Mutations in an antibody Fv directed at the trigger factor PPIase domain

The target was the FKBP-type PPIase domain of trigger factor from Mycoplasmoides gallisepticum.

Target sequence: GDIAFLDFSGEIDNKAFEGGKAKNYELEIGSNSFIPGFEDQMVGMKVGEKRDLNLTFPKDYHEKTYAGKPVLFKVKLNSIKEVQLP

Starting Fv, with VH and VL each numbered sequentially: VH: QVHLVQSGSELKKPGASVKVSCKASGYTYEINTIKWVRQAPGQGLEWMGWINIDGETLAYAQGFTGRFVFSLDTSVDTAFLEISSLKTEDTGIYYCATRVYTEINPETHRWYFTDVWGRGTLVTVSS VL: QSVLTQPPSASGTPGQSVNISCSGSSSNTLRGAVYWYQQLPGTAPKLLIYRNNLRFSGVPDRFSGSKSDTSASLAISGLRSEDEADYYCATVEFYRNFMLFGGGTKLTVL

The predicted pose of the binder on its target:
């Protein structure tokens, strides 16, 4: 499994929101730790590439202020480590 | 091998402050994030949050905002957890943890990681 | 807020198999990858299973993990006395970028 290290910033209604920004965040590809569709929209990203991901928080998302809302994530892929279990 | 060496046990009174250290020692290939976990006596694990190696990017879990502060001194490879206005319910063991990435073959860009935890620092808050 | 539910205890005799469950909260959904930790008495937790079913380095093959959309399970076959420990499931949640731990299961080997 791969581990991506990425910067991201998220906007709801063109405004930043709490918890929506990080630098060099450690994302396990396949973990489904981000909202649905996030990893799917990263497919094919190259190291150094920036990409805008247009997603929607699930309607049953546990943070009610975000539930069902469209969100724009601006992502930069800083590096990838292909990880194997020894 | 990388070890996380945590500072010794602390006995404090309510209202005091404490600063727990977590030093990465040994040969370090790559670490990215230091995580903090609390375990009250006889209880389960509680995720407190994390700090990135840049010393500035961090997040606190719900319930750990306010009195809990993570910091980092990269000149000595040491992360810190400071707890102010201590309460008796802050009693517990505080662990730091990280992933240590090791490159298997530079030509293939293959890696593995180890999951490394400190031995924990017992903080006792008692009147 | 999401909560992971584990039975507070489990037991078995040497040589038997045991399963320890881990389920999501009121929604009965478990969206993210599940990790399992073993905590022997007086020690720090140790990662056993990552990303649902992958055994971490040095973990015996009698430990295995599985996951469905609603729950995860840690299976331990051929129980040994040294397996007596606390076991925690965990998942990573994007919001606040933190790991949620289950309440833990105390395994007794009789």
């Amino acid at each position: 499994g791969d581990i991506a290290f990425l910067d991201f910033s998220g906007e709801i209604d063109n405004k930043a929101f709490e918890g929506g920004k990080a630098k060099n965040y450690e994302l396990e590809i396949g973990s489904n730790s981000f909202i649905p569709g996030f990893e799917d929209q990263m497919v094919g990203m190259k190291v150094g590439e920036k990409r805008d991901l247009n997603l929607t928080f699930p309607k049953d998302y546990h943070e009610k202020t975000y539930a069902g809302k469209p969100v724009l994530f601006k992502v930069k892929l800083n590096s990838i480590k292909e990880v194997q279990l020894p | 091998q990388v070890h996380l060496v945590q500072s010794g046990s602390e006995l404090k009174k309510p209202g005091a402050s404490v600063k727990v250290s977590c030093k990465a020692s040994g040969y370090t290939y790559e670490i990215n994030t230091i995580k903090w976990v609390r375990q009250a006596p006889g209880q389960g694990l509680e995720w407190m949050g994390w700090i990135n190696i840049d010393g500035e990017t961090l997040a606190y879990a719900q319930g750990f905002t306010g009195r809990f502060v993570f910091s980092l001194d990269t000149s000595v490879d040491t992360a810190f957890l400071e707890i102010s206005s201590l309460k008796t319910e802050d009693t517990g063991i505080y662990y730091c943890a990280t992933r240590v990435y090791t490159e298997i073959n530079p030509e293939t860009h293959r890696w593995y990681f180890t999951d490394v935890w400190g031995r924990g620092t017992l903080v006792t808050v008692s009147s | 807020q999401s909560v992971l539910t584990q039975p507070p205890s489990a037991s078995g005799t040497p040589g038997q198999s045991v399963n320890i469950s881990c389920s999501g909260s009121s929604s009965n959904t478990l969206r993210g990858a599940v990790y399992w930790y073993q905590q022997l008495p007086g020690t720090a937790p140790k990662l056993l299973i990552y990303r649902n079913n992958l055994r971490f380095s040095g973990v015996p093959d009698r430990f295995s993990g599985s996951k469905s959309d609603t729950s995860a399970s840690l299976a331990i076959s051929g129980l040994r006395s040294e397996d007596e420990a606390d076991y925690y499931c965990a998942t990573v949640e994007f919001y606040r970028n933190f790991m949620l731990f289950g309440g833990g299961t105390k395994l007794t080997v009789l």

All structures and binding effects described here were predicted by computation, and none was measured.

1. VL N28F with VL G32S gave a predicted gain over the starting Fv. VL Gly32 had only grazed target Ser31 and Asn32, whereas serine hydrogen-bonded to the backbone of target Asn32. VL position 28 made no steady contact before or after. The new bond was the likelier cause, although neither mutation was tested alone. This mutant became the template.

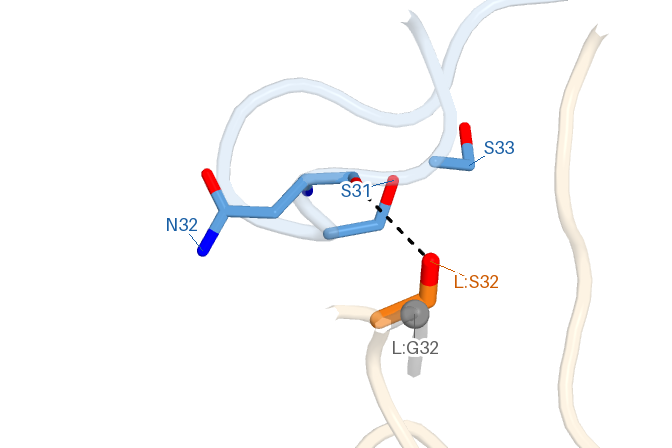
VL G32S, with the old residue in gray, the new one in orange, and target Ser31, Asn32 and Ser33 in blue. The close-ups each come from a single predicted structure, whose polar contacts are dashed; a bond that most other predictions lack is treated as absent in the text.

2. With VH Y112I and VL F94E, computed binding went down. VL Phe94 had packed against target Tyr25 and Phe34 and shared a backbone hydrogen bond with target Ser33. Glutamate lay against target Phe34 and Tyr61 without that bond, and its charge probably suited these aromatic surroundings poorly. VH position 112 remained marginal to the interface. The template was kept.

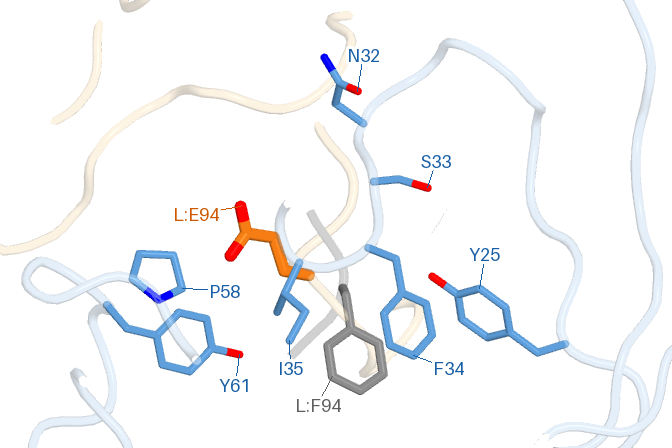
VL F94E among target Tyr25, Ser33, Phe34 and Tyr61.

3. VL R55L and VL S57Y left predicted binding about level. VL Tyr57 preserved the serine's contact with target Pro86 and added a hydrogen bond to the backbone of target Gln84, while VL position 55 merely brushed the target in either form. The added bond brought no evident benefit, and neither mutation was retained.

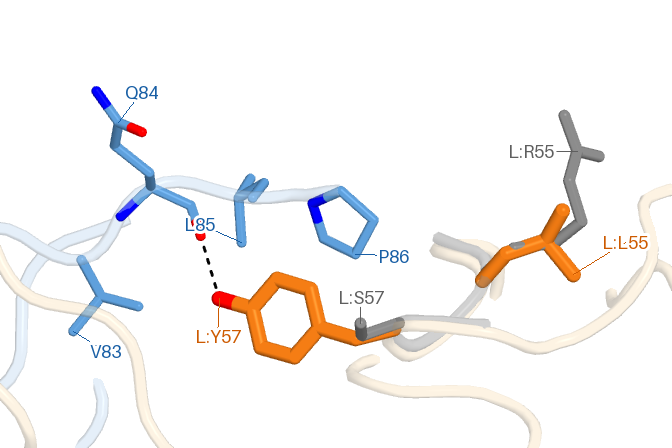
VL R55L and S57Y beside target Gln84, Leu85 and Pro86.

4. The VL R55K, VL F56I mutant was a comparable predicted binder to the template and did not replace it. VL Phe56 had rested on target Leu85, which the smaller isoleucine scarcely reached. VL Lys55, like the arginine, only skimmed that leucine. Close aromatic packing here therefore appeared dispensable.

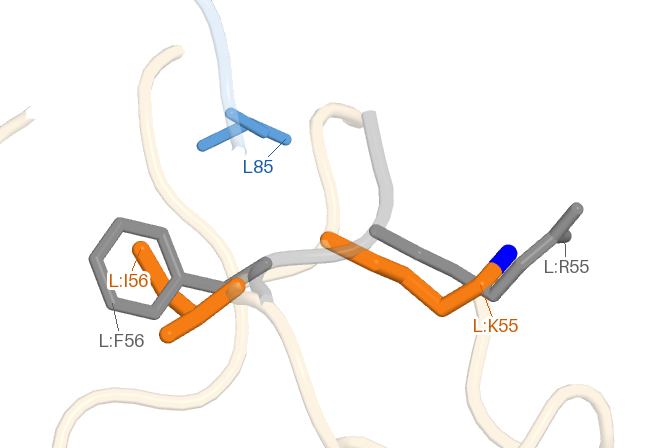
VL R55K and F56I near target Leu85.

5. VH W111Y with VL R96P produced no clear predicted change. Like the tryptophan, VH Tyr111 packed against target Lys81 and formed backbone hydrogen bonds with target Glu82 and Gln84, suggesting that a smaller aromatic ring sufficed. Proline gave up the contact of VL Arg96 with target His62. The template stood.

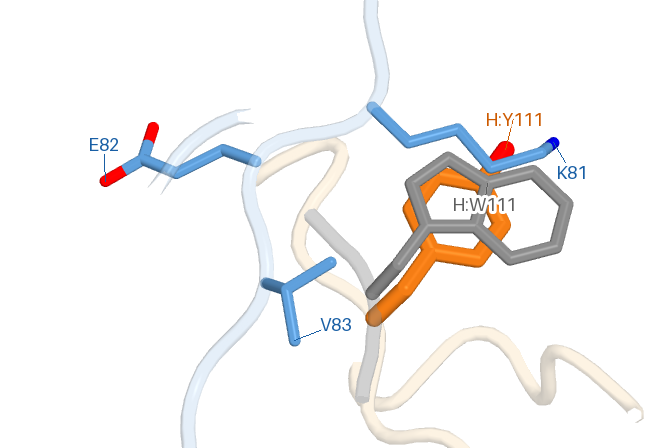
VH W111Y alongside target Lys81, Glu82 and Val83.

6. After VL Y50N and VL F94L, computed binding was essentially unchanged. VL Leu94 no longer reached target Tyr25 but kept the contact with target Phe34 and the backbone bond to target Ser33. VL Asn50 exchanged packing against target Glu28 and Leu85 for a hydrogen bond to that glutamate, which also gained a salt bridge from VL Arg51. Leucine was either tolerated or offset by these polar contacts. Neither mutation was carried forward.

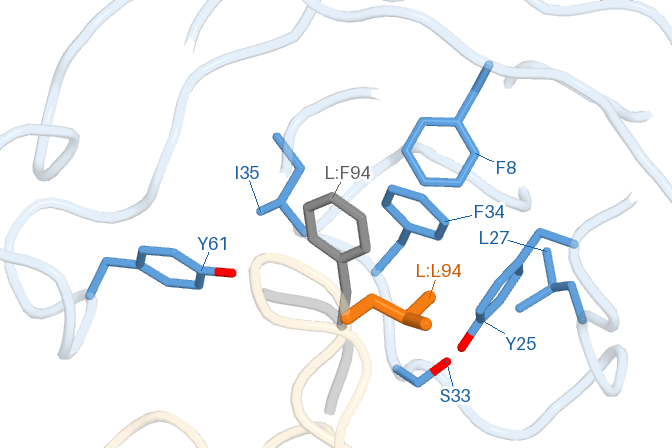
VL F94L with target Phe8, Tyr25, Ser33 and Phe34.

7. The VH R99L, VH H109N mutant was a better predicted binder. VH His109 had hardly touched target Glu82, whereas asparagine formed a backbone hydrogen bond with it and also bonded to the backbone of target Ile80. VH Leu99 gave up the arginine's salt bridges to target Glu26 and Glu28, which may have been worth little given the cost of stripping water from charged groups. The two contributions could not be separated. This mutant became the template.

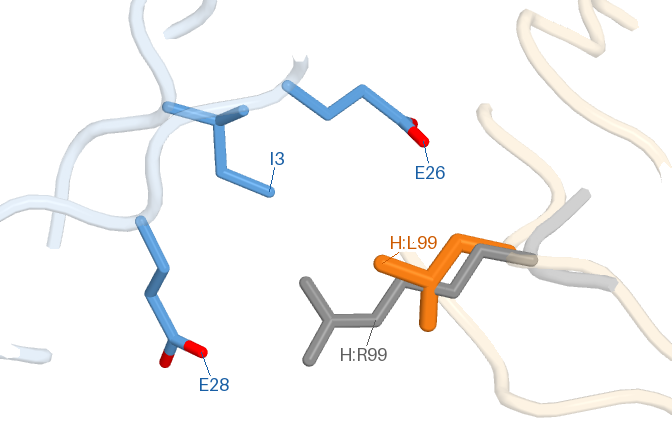
VH R99L near target Ile3, Glu26 and Glu28.

8. VL F28Q and VL T29Y made little difference to predicted binding. In the current template, VL Phe28 lay against target His62, and glutamine maintained this contact while also reaching target Asp60. VL Tyr29 lost the threonine's hydrogen bond to that aspartate, while VL Glu93 gained one to target His62. These changes may have balanced, and the template was kept.

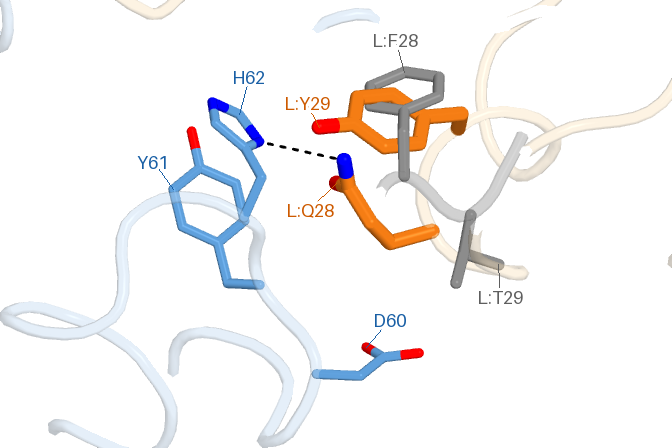
VL F28Q and T29Y near target Asp60, Tyr61 and His62, with the old binder superimposed on the new pose.

9. VH N109G with VL F94M resulted in a predicted loss. In the template, VL Phe94 nestled among target Phe8, Phe34, Phe57 and Phe73, and methionine lost touch with target Phe8 and Phe57. VH Gly109 lacked the asparagine's hydrogen bonds. Poorer filling of the aromatic pocket, a more flexible VH loop, or both could have been responsible. The mutant was set aside.

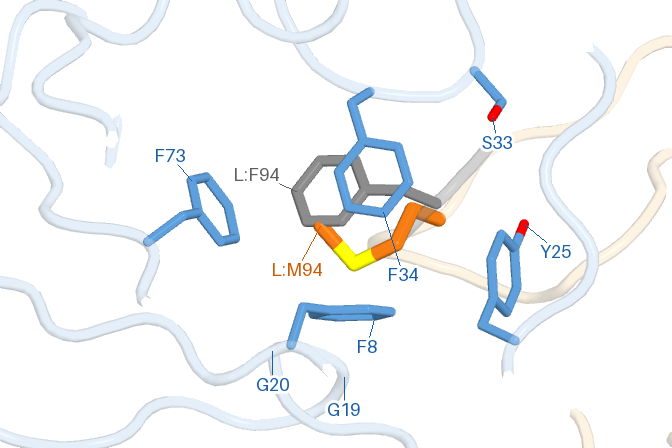
VL F94M among target Phe8, Ser33, Phe34 and Phe73.

10. With VH E103R and VH W111Y, computed binding held steady. VH position 103 had no lasting target contact with either charge, and VH Tyr111 again reproduced the tryptophan's packing and backbone bonds along target Lys81, Glu82 and Gln84. The template was unchanged.

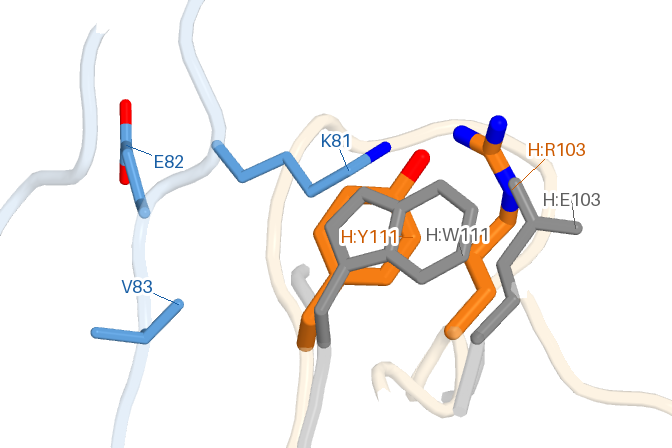
VH E103R and W111Y with target Lys81, Glu82 and Val83.

11. The VH Y101M, VL F94L mutant was a far poorer predicted binder and was discarded. VH Tyr101 had packed against target Ile3, Phe5, Glu26, Lys81 and Val83 and hydrogen-bonded to the glutamate. Methionine, with neither ring nor hydroxyl, retained only target Phe5. VL Leu94 still met target Phe8 and Phe34 but not Phe57 or Phe73. Because VL F94L had been part of neutral mutant 6, VH Y101M was the likelier main cause, although the template and partner mutation differed.

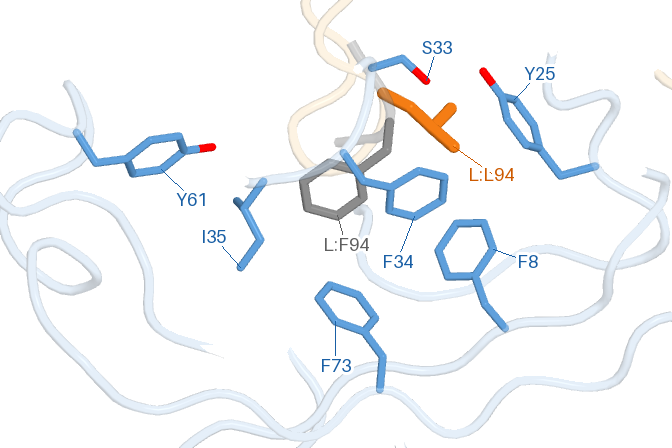
VL F94L among target Phe8, Ser33, Phe34 and Phe73.

12. VL F28M and VL F94H sent computed binding down. VL His94 kept the backbone bond to target Ser33 and the contact with target Phe34, but lost target Phe8, Phe57 and Phe73. A smaller, more polar ring probably fitted this pocket less well. VL Met28 also lost contact with target His62, so the cause may have been shared. The template remained in place.

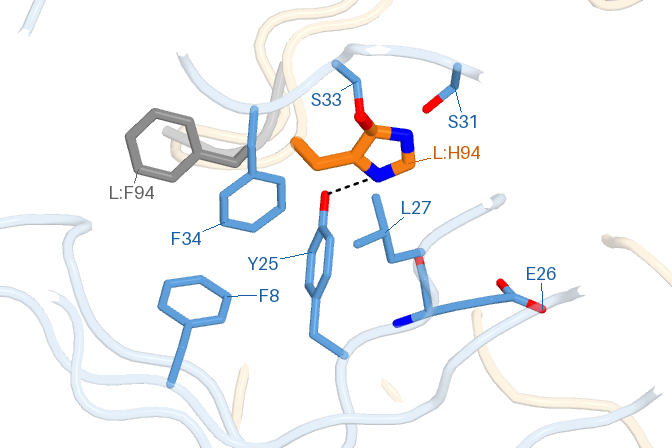
VL F94H with target Phe8, Tyr25, Ser33 and Phe34.

13. VL A33D with VL N97A was predicted to be roughly neutral and was not adopted. VL Asp33 preserved the packing and backbone bond with target Ser31, and VL Ala97 still touched target Tyr25. The hydrogen bonds of VH Asn109 disappeared, which cautioned against attributing the outcomes of mutants 7 and 9 to those bonds alone.

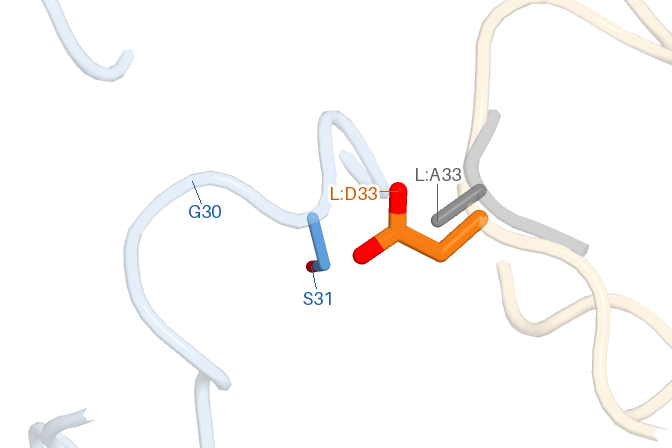
VL A33D beside target Gly30 and Ser31.

14. VL Y35H and VL Y95F led to a predicted loss. VL Tyr35 had hydrogen-bonded to target Glu28, which the shorter histidine scarcely reached. VL Phe95 maintained the tyrosine's packing against target Phe17, Glu63 and Tyr66, but not Gly19. Weaker engagement of target Glu28, which also lost packing from VL Arg51, was a plausible cause, though neither mutation was isolated. The template was kept.

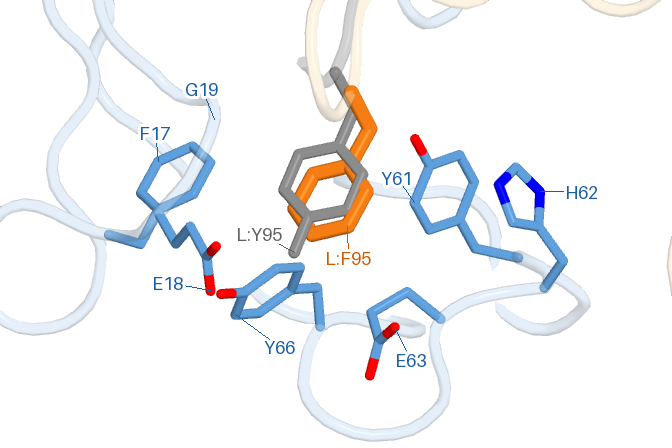
VL Y95F among target Phe17, Gly19, Glu63 and Tyr66.

15. The VL Y50R, VL E93L mutant was a poorer predicted binder and was not retained. VL Glu93 had hydrogen-bonded to target Tyr61 and packed against it and target His62, whereas leucine only grazed target Ser33. VL Arg50 traded packing against target Leu85 for a salt bridge to target Glu28, and VH Phe113 lost its backbone bond to target Gln84. The new charge pair apparently did not repay these losses.

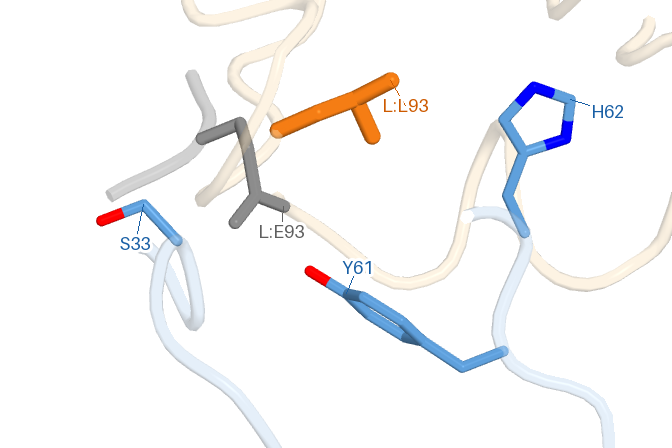
VL E93L near target Ser33, Tyr61 and His62.

The best design overall was mutant 7, carrying VL N28F, VL G32S, VH R99L and VH H109N. It was a far better predicted binder than the starting Fv, and its interface was modelled with confidence.

Final Fv: VH: QVHLVQSGSELKKPGASVKVSCKASGYTYEINTIKWVRQAPGQGLEWMGWINIDGETLAYAQGFTGRFVFSLDTSVDTAFLEISSLKTEDTGIYYCATLVYTEINPETNRWYFTDVWGRGTLVTVSS VL: QSVLTQPPSASGTPGQSVNISCSGSSSFTLRSAVYWYQQLPGTAPKLLIYRNNLRFSGVPDRFSGSKSDTSASLAISGLRSEDEADYYCATVEFYRNFMLFGGGTKLTVL

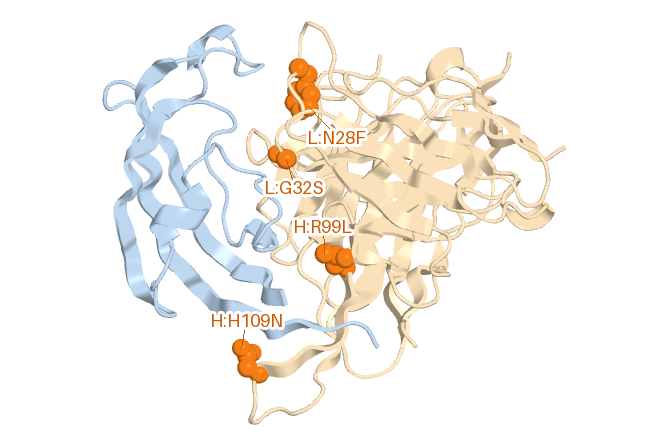
The final complex, with the target in pale blue, the binder in pale orange, and side chains that differ from the start as orange spheres.

Overall, the predictions favored two aromatic anchors: tyrosine at VH 101, spanning the patch around target Phe5 and bonding to target Glu26, and phenylalanine at VL 94, filling the target's phenylalanine-lined pocket. Around them, they favored hydrogen-bonding side chains at VL Ser32, VL Tyr35 and VL Glu93, and the pairing of VH Leu99 with VH Asn109. Backbone bonds from VH 111 and VL 33 persisted with each side chain tried.

Since mutations came in pairs, these assignments remained inferences. The predictions argued against methionine at either anchor, charged or polar residues at VL 94, and removal of the hydrogen bonds from VL 35 or VL 93. They gave little reason to add salt bridges to target Glu28 at the expense of existing packing.